Mutating an antibody Fv against a ParB/Sulfiredoxin domain-containing protein

The target is a bacterial ParB/Sulfiredoxin domain-containing protein, or possibly one domain of it: MPVIDLAWHLDLPFWANGGKPFKVRPSAVAADRSRYPAQWERTMAADLRFALHARTRSTGQVVILDGIHRLLKASILGWPTVNVRLLTEADLDDIAIAAPR

The starting binder is an antibody Fv, with heavy chain (HC) and light chain (LC) variable domains: VH: QVQLVQSGAEVRKPGASTKVSCKASGYTFTKSQMHWVRQAPGQGLEWMGIINLLIKIITYAQKLQGRVTMTRDTSTSTVYMELSSLRSEDTAVYYCARGIYRYTIPGILIDYWGQGTLVTVSS VL: QSVLTQPSSVSGTPGQRVTISCSGSSSNIGSFDVNWYQQLPGTAPKLLIYGNSNRPSGVPDRFSGSKSGTSASLAISGLQSEDEADYYCAASDESTVDVVFGGGTKLTVL

Structure prediction before any mutation:
């Protein structure tokens, strides 16, 4: 799946700062690794062999449920596409307690 | 057809800042990347960082983190590189260079280079 | 010190074949394509080889590139005096996320 179709996730404040959720944009981590060393280290440790997990909204938009660190790493490294697994209702029921942080 | 035209040579004192411009033409500016690469006199090429205009991600070389800032002005198809707290070892020719995505090949391709901008840092 | 290792110089006579090596690691050449740049004296670098072995339009077919494992090679057959330049290999690096260059090789045509 083209990274450009998913890149809007990187400009949303998904990541915590100082224990407060939804404060840090992945794009901010890319631009300032020394300010966000923990998120940078998680990004660099991400394994791009594994597919991102996503769902499709009723509008057709693909929304990432897991793998934002993998998406950021792929974006920094200049990969044009990432592997994506679209989860079904059954898949979502099986992993409901493991929802992305 | 693709052209990257950089601002002129500069002389700066230690501790000052320099800001080099790179104006692009002959392609779709917002669907590409711009790299900055420098070359000290008689030395090899040193990558400084990338501004990805397509996905709006900026990444700086670890050694220059905190001293380098890259910005863009899409209305003029221009990218800027600013280097602060200059030292004599920052004396170099500074190049902007276009990067493009490869559809099936991982990694970053730099395909066109600007003419270079000499920045001299001396007291 | 460069991340990718190239010989500092190589020489040959007109008409000969010369090669320039580029040695890296699994995090760079082992994972990403190698590109080569030619820098003529007093000029900006120019893309010579991309995607390990592809020539952009306008590059003579006497320039060829190859990659094996964590090493790459640029070959120049039918050497000409205008080939006298500095040559750089480059690749992305997964561990640093930087683009890394070799130290450069000065080709002298005798």
């Amino acid at each position: 799946m083209p990274v450009i179709d998913l890149a809007w996730h990187l400009d949303l404040p998904f990541w915590a700062n100082g224990g407060k959720p939804f404060k840090v944009r992945p794009s901010a981590v890319a631009a300032d690794r020394s300010r966000y060393p923990a998120q940078w280290e998680r990004t660099m440790a991400a394994d791009l062999r594994f597919a991102l997990h996503a769902r499709t909204r009723s509008t057709g938009q693909v929304v990432i449920l897991d793998g934002i660190h993998r998406l950021l790493k792929a974006s920094i490294l200049g990969w044009p596409t990432v592997n994506v697994r679209l989860l079904t209702e059954a898949d979502l029921d099986d992993i409901a307690i493991a929802a992305p942080r | 057809q693709v052209q990257l035209v950089q601002s002129g040579a500069e002389v700066r004192k230690p501790g000052a800042s320099t800001k080099v411009s790179c104006k692009a033409s002959g392609y779709t500016f917002t669907k590409s990347q711009m790299h900055w690469v420098r070359q000290a006199p008689g030395q090899g090429l040193e990558w400084m960082g990338i501004i990805n205009l397509l996905i709006k991600i900026i990444t700086y070389a670890q050694k220059l983190q905190g001293r380098v800032t890259m910005t863009r002005d899409t209305s003029t198809s221009t990218v800027y590189m600013e280097l602060s707290s200059l030292r004599s070892e920052d004396t170099a020719v500074y190049y902007c260079a276009r990067g493009i995505y490869r559809y099936t090949i991982p990694g970053i391709l730099i395909d066109y280079w600007g003419q270079g901008t000499l920045v001299t840092v001396s007291s | 010190q460069s991340v990718l290792t190239q010989p500092s110089s190589v020489s040959g006579t007109p008409g000969q074949r010369v090669t320039i090596s580029c040695s890296g690691s699994s995090s760079n050449i082992g994972s990403f394509d190698v590109n080569w740049y030619q820098q003529l004296p007093g000029t900006a670098p120019k893309l010579l080889i991309y995607g390990n072995s592809n020539r952009p339009s306008g590059v003579p077919d006497r320039f060829s590139g190859s990659k094996s494992g964590t090493s790459a090679s640029l070959a120049i057959s039918g050497l000409q005096s205008e080939d006298e330049a500095d040559y750089y290999c480059a690749a992305s690096d997964e561990s640093t996320v930087d683009v890394v260059f070799g130290g450069g090789t000065k080709l002298t045509v005798l």

Numbering runs sequentially along each chain. Binder residues carry an HC or LC label, and unlabelled residues are the target's. Every structure and outcome here comes from computational prediction, and none has been measured in a laboratory.

The site is mostly helical. At the start, the second HC binding loop lies against Ile4, Ala7, Leu10 and Ser27, and the third reaches Trp79 and Pro80 in a target loop. The third LC loop meets a hydrophobic patch of Trp40, Met44, Ile76 and Leu77, along with the positively charged Arg33 and Lys73. Each design is built on the best design so far and compared with it.

The first design changes HC asparagine 52 to aspartate and LC aspartate 98 to phenylalanine. HC Asn52 has no steady target contact, while LC Asp98 forms a salt bridge with Arg33. The modelled interaction gets much weaker, and the binder cannot be placed with confidence. Phenylalanine cannot keep that charge pair, which is a plausible cause, though the HC mutation may contribute.

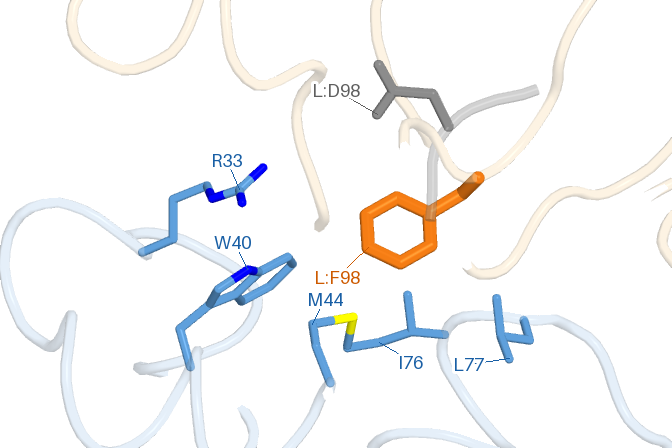
LC aspartate 98 (gray) to phenylalanine (orange), with the target's Arg33, Trp40 and Met44 in blue. The close-ups each come from a single predicted structure, whose polar contacts are dashed; the text follows the consensus of the predictions, so the two can differ.

Next come HC leucine 54 to glycine and HC glycine 107 to aspartate. The leucine rests against Ile4, and HC Gly107 grazes Leu77 and Gly78. The result is a much weaker modelled interaction, with no reliable pose. Removing the leucine side chain may loosen its loop, or the added aspartate may crowd the target backbone.

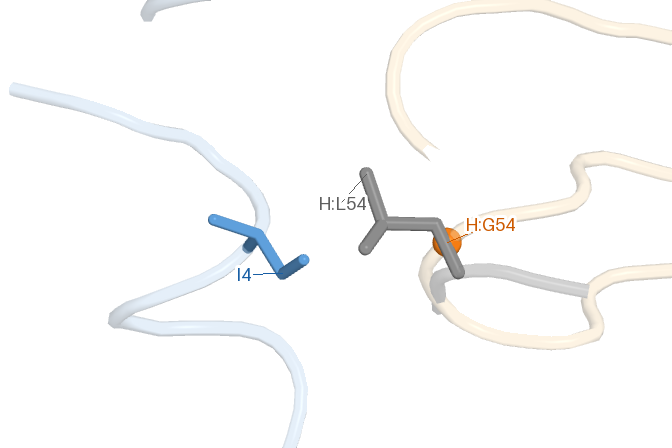
HC leucine 54 to glycine, beside Ile4.

Another design pairs HC leucine 54 to phenylalanine with HC isoleucine 57 to glutamine. The leucine touches Ile4, and the isoleucine touches Leu10 and Ser27. The modelled interaction weakens. The pose is too uncertain to read, but a polar amide may suit the surface near Leu10 poorly, or the ring may be too bulky.

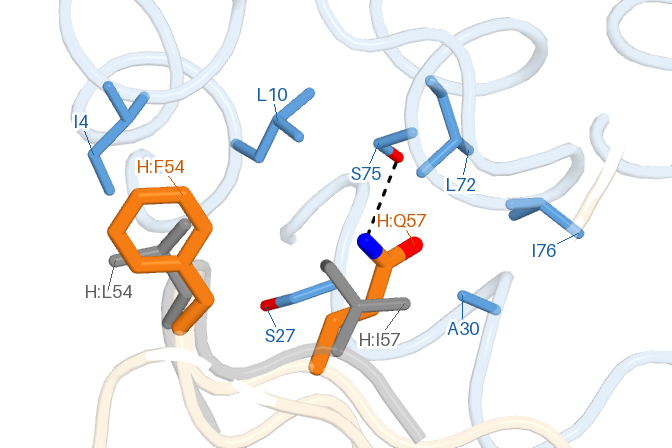
HC isoleucine 57 to glutamine and HC leucine 54 to phenylalanine, with Ile4, Leu10 and Ser27.

HC isoleucine 57 to leucine is then tried with HC tyrosine 103 to arginine. The isoleucine lies on Leu10 and Ser27, whereas the tyrosine only brushes Pro80. The modelled interaction gets stronger, and both mutations are carried forward. HC Leu57 keeps Ser27 and trades Leu10 for Ala30, Leu72, Ser75 and Ile76, while HC Arg103 stays marginal. Leucine branches farther from the backbone than isoleucine, which probably lets it settle between these helices, although its effect is not isolated.

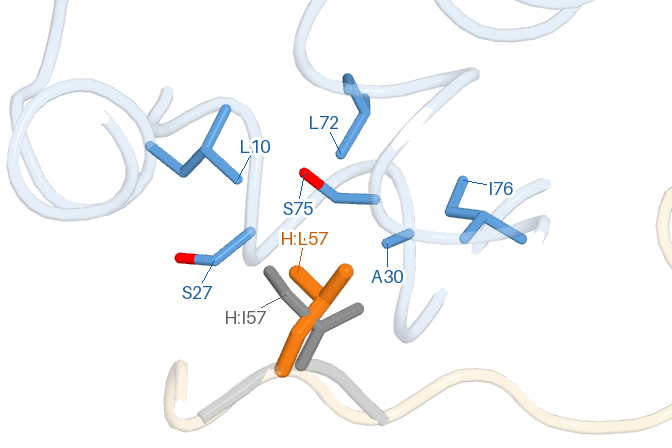
HC isoleucine 57 to leucine, among Leu10, Ser27, Ala30, Leu72, Ser75 and Ile76.

The following design changes LC serine 92 to threonine and LC valine 97 to threonine. The serine grazes Leu77, and the valine covers Trp40, Met44, Ile76 and Leu77. This strengthens the modelled interaction, giving a new best design so far. LC Thr92 still only grazes Leu77. LC Thr97 keeps the patch and adds a hydrogen bond to Arg33, as does the backbone of LC Thr96, while HC Tyr101 leaves Pro80. Threonine resembles valine in shape but carries a hydroxyl, which may suit a hydrophobic patch bordered by arginine.

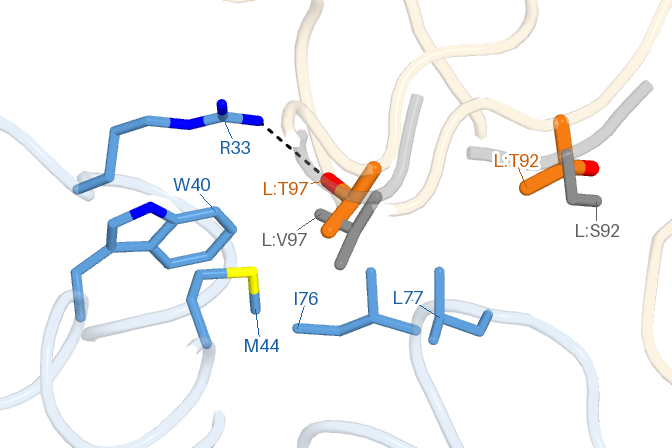
LC valine 97 to threonine and LC serine 92 to threonine, with Arg33, Trp40 and Leu77.

Now HC tyrosine 101 to arginine joins HC isoleucine 105 to valine. The tyrosine rests on Gly78, and the isoleucine has no steady partner. The modelled interaction is about the same, so neither is kept. HC Arg101 lies against Pro80, and HC Val105 skims Gly78 and Pro80, apparently an even exchange of peripheral contacts.

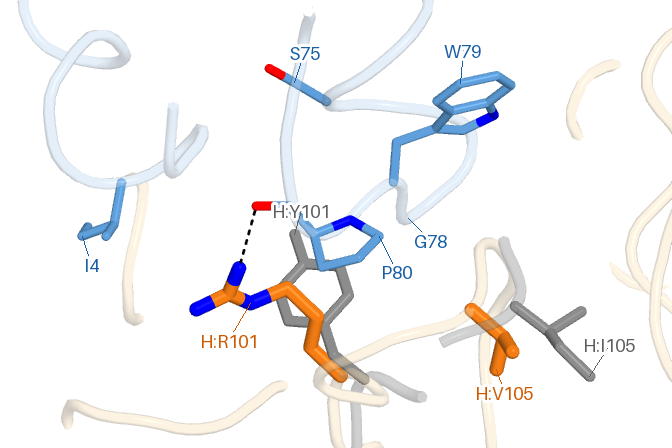
HC tyrosine 101 to arginine and HC isoleucine 105 to valine, near Gly78, Trp79 and Pro80.

HC tyrosine 101 to methionine comes with LC threonine 96 to aspartate. The tyrosine touches Gly78, and the threonine's backbone hydrogen bonds to Arg33. A weaker modelled interaction follows. HC Met101 still touches Gly78, LC Asp96 forms a salt bridge with Arg33, and HC Gln62 also meets that arginine. These contacts do not explain the decline, so a new salt bridge is no guarantee of improvement.

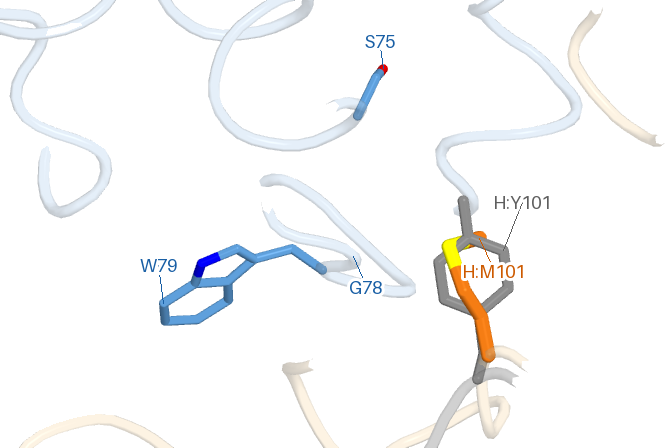
HC tyrosine 101 to methionine, with Ser75, Gly78 and Trp79.

The next pair is HC proline 106 to glutamate and LC threonine 97 to valine. The proline sits against Trp79, while the threonine covers the hydrophobic patch and bonds to Arg33. The modelled interaction becomes much weaker. HC Glu106 finds no steady contact, and LC Val97 keeps the patch without the hydrogen bond. These losses seem to outweigh new contacts from HC Thr59 to Ala30 and from HC Gln62 to Arg33.

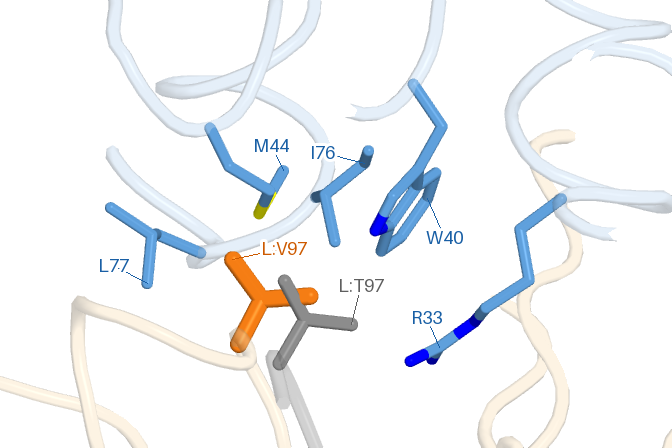
LC threonine 97 to valine, with Arg33, Trp40, Met44, Ile76 and Leu77.

HC threonine 59 to asparagine is combined with LC threonine 97 to tyrosine. HC Thr59 lightly touches Ala30, Arg33 and Ile76, and LC Thr97 spans the patch and Arg33. Here the modelled interaction weakens sharply. HC Asn59 hydrogen bonds to Arg33, but LC Tyr97 retains only Trp40 and Met44. The pose shifts, taking HC Ile55 off Ile4 and Ala7, perhaps because the ring does not fit where threonine did.

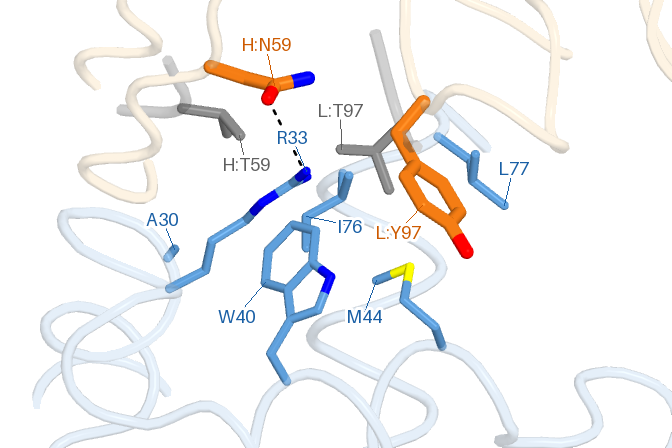
LC threonine 97 to tyrosine and HC threonine 59 to asparagine, with Arg33, Trp40 and Met44.

Then come HC leucine 57 to asparagine and HC arginine 102 to isoleucine. The leucine occupies its pocket by Leu72 and Ile76, and the arginine just reaches Pro80. The modelled interaction is far weaker, and no dependable pose emerges. Burying a polar amide in a largely nonpolar pocket is the likelier problem.

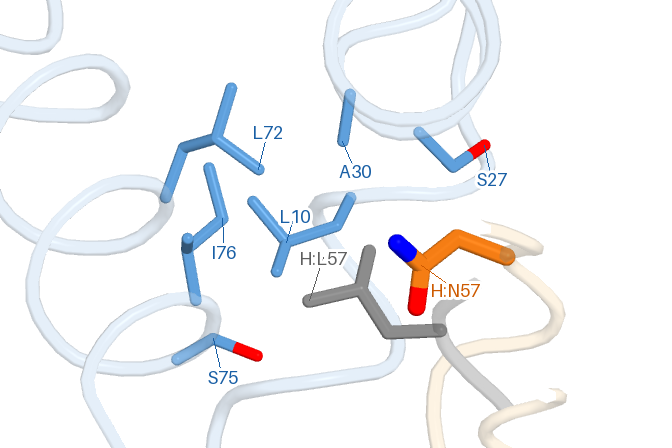
HC leucine 57 to asparagine, with Ser27, Ala30, Leu72 and Ile76.

Another design changes HC glutamine 33 to alanine and HC leucine 54 to glutamate. The glutamine has no steady target contact, and the leucine leans on Ile4. The modelled interaction grows stronger, and both mutations join the best design so far. HC Ala33 makes no steady contact either, and HC Glu54 still leans on Ile4, so the contacts leave the gain unexplained. Possibly glutamate's carbon stem does the packing while its charge faces water.

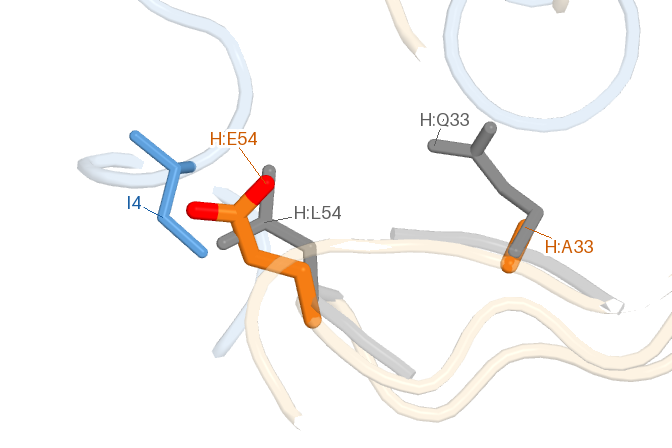
HC leucine 54 to glutamate and HC glutamine 33 to alanine, with Ile4.

HC isoleucine 105 to proline accompanies LC aspartate 98 to methionine. The isoleucine now skims Gly78 and Pro80, and the aspartate pairs with Arg33. Together they make the modelled interaction weaker. HC Pro105 has no steady contact, and LC Met98 hardly reaches Arg33. HC Thr59 comes off Ala30 and Ile76, and HC Gly107 loses a backbone hydrogen bond with Leu77. Both the missing salt bridge and a loop reshaped by proline could matter.

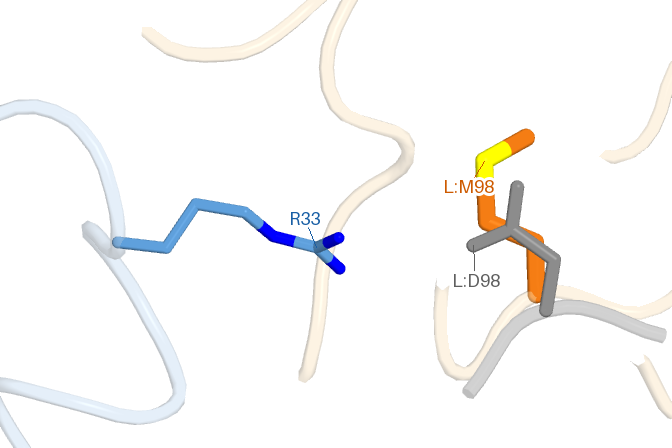
LC aspartate 98 to methionine, beside Arg33.

Next are HC isoleucine 108 to proline and LC aspartate 93 to glutamate. The isoleucine lies against Gly78, and the aspartate brushes Leu77. The modelled interaction comes out weaker. HC Pro108 only grazes Leu77 and Gly78, LC Glu93 has no steady contact, and HC Thr59 leaves Ala30. Looser packing around Gly78 may account for part of this.

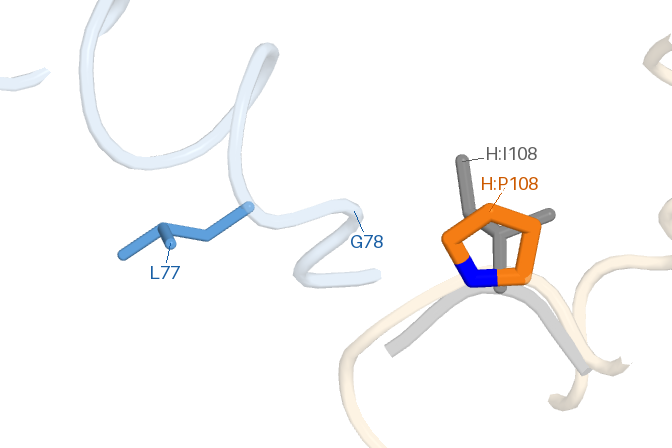
HC isoleucine 108 to proline, with Leu77 and Gly78.

HC isoleucine 55 to proline is paired with HC leucine 57 to isoleucine. HC Ile55 touches Ile4, Ala7 and Ser75, and HC Leu57 fills its pocket. This weakens the modelled interaction. HC Pro55 keeps only Ala7, and HC Ile57 returns to Leu10 and Ser27. Both lose contact with the helix carrying Ser75, so both probably contribute.

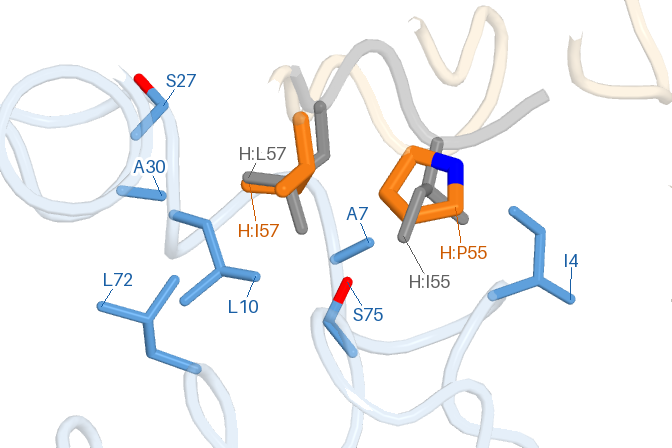
HC leucine 57 to isoleucine and HC isoleucine 55 to proline, with Ala7, Leu10, Ser27 and Ser75.

The following design takes HC isoleucine 58 to valine and LC threonine 96 to tryptophan. Both old residues hydrogen bond through their backbones, to Ala31 and Arg33 respectively. The modelled interaction gets much weaker. HC Val58 keeps its bond, but LC Trp96 gives up Arg33 for Met44, Lys73 and Leu77. The pose shifts, and HC Gln65 loses its bond to Asp32. The large indole may gain its contacts by displacing the rest of the binder.

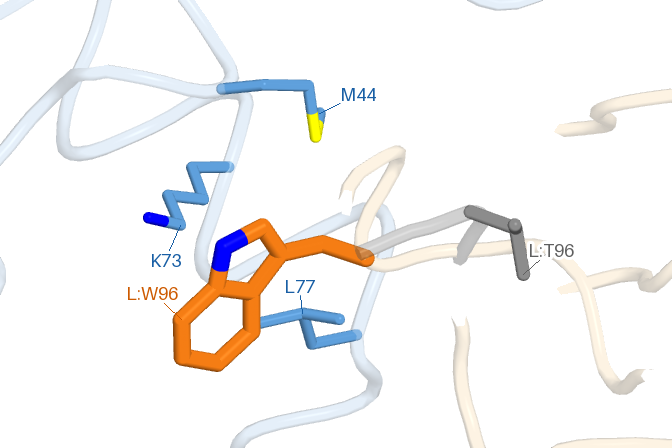
LC threonine 96 to tryptophan, with Met44, Lys73 and Leu77.

HC isoleucine 58 to valine is also tried with HC isoleucine 55 to leucine. HC Ile58 bonds to the Ala31 backbone, and HC Ile55 touches Ile4, Ala7 and Ser75. The modelled interaction is essentially unchanged, and neither mutation is kept. HC Leu55 swaps Ala7 for Val3, HC Val58 rests on Ala31 without the bond, and HC Leu57 trades Ala30 and Ile76 for Leu10. Similar aliphatic residues seem tolerated, which points toward tryptophan as the previous design's problem.

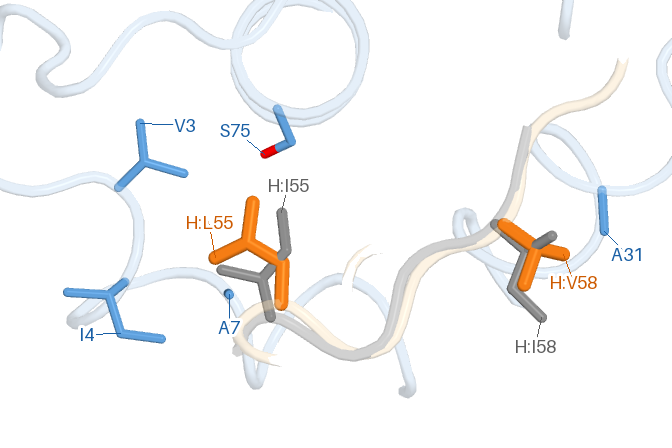
HC isoleucine 55 to leucine and HC isoleucine 58 to valine, with Val3, Ile4, Ala7 and Ala31.

HC proline 106 to lysine comes with LC threonine 97 to valine. The proline touches Trp79, and the threonine covers the patch, now without its Arg33 bond. The modelled interaction turns weaker. Both replacements keep those contacts and HC Tyr101 gains Pro80, but HC Gly107 loses its bond with Leu77, and HC Thr59 leaves Ala30 and Ile76. Proline's rigidity may help position the neighbouring backbone, though the valine could share the blame.

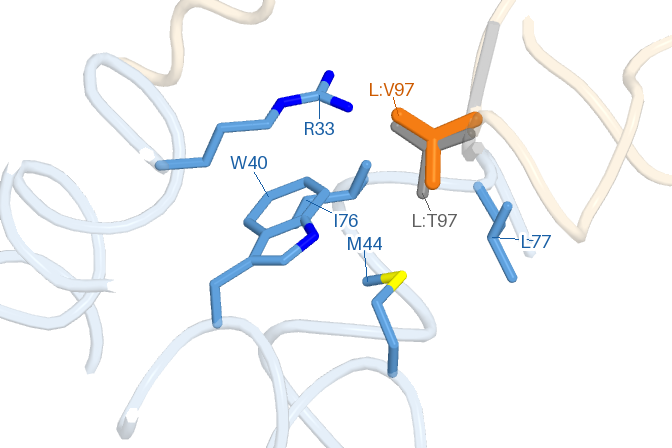
LC threonine 97 to valine, with Trp40, Met44, Ile76 and Leu77.

The best design overall carries HC Ala33, HC Glu54, HC Leu57, HC Arg103, LC Thr92 and LC Thr97. Its interface is predicted with confidence, and its modelled interaction is much stronger than the starting design's.

Its sequence is: VH: QVQLVQSGAEVRKPGASTKVSCKASGYTFTKSAMHWVRQAPGQGLEWMGIINLEIKLITYAQKLQGRVTMTRDTSTSTVYMELSSLRSEDTAVYYCARGIYRRTIPGILIDYWGQGTLVTVSS VL: QSVLTQPSSVSGTPGQRVTISCSGSSSNIGSFDVNWYQQLPGTAPKLLIYGNSNRPSGVPDRFSGSKSGTSASLAISGLQSEDEADYYCAATDESTTDVVFGGGTKLTVL

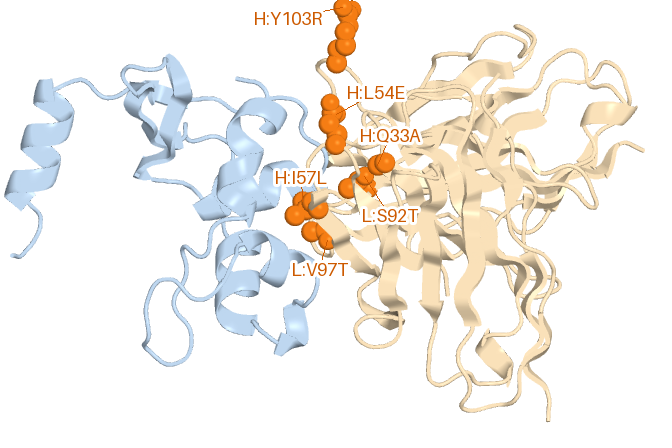
The final complex, with the target pale blue, the binder pale orange and the changed side chains as orange spheres.

Against this target, the predictions favor medium-sized aliphatic side chains on the helices. Leucine at HC 57 reaches Ala30, Leu72 and Ile76, whereas designs with isoleucine or a polar amide there fare worse. HC 55 accepts isoleucine or leucine against Ile4 and Ser75, and neighbouring HC 54 can carry glutamate.

On the light chain, they favor a compact threonine at LC 97 on the hydrophobic patch, aspartate at LC 98 to pair with Arg33, and threonine at LC 96, whose backbone bonds to the same arginine. Around Leu77 to Trp79, they favor keeping HC Pro106, HC Gly107 and HC Ile108, which combine close packing with backbone hydrogen bonds. HC Tyr60 and HC Gln65 near Arg33, LC Phe32 on Leu77 and LC Glu94 on Lys73 also belong to the interface, but are never varied.

The predictions disfavor bulky aromatics at LC 96 to 98, charged replacements for HC Pro106, and new prolines in the HC loops. Because every mutation comes with a partner, these preferences for single positions remain inferences.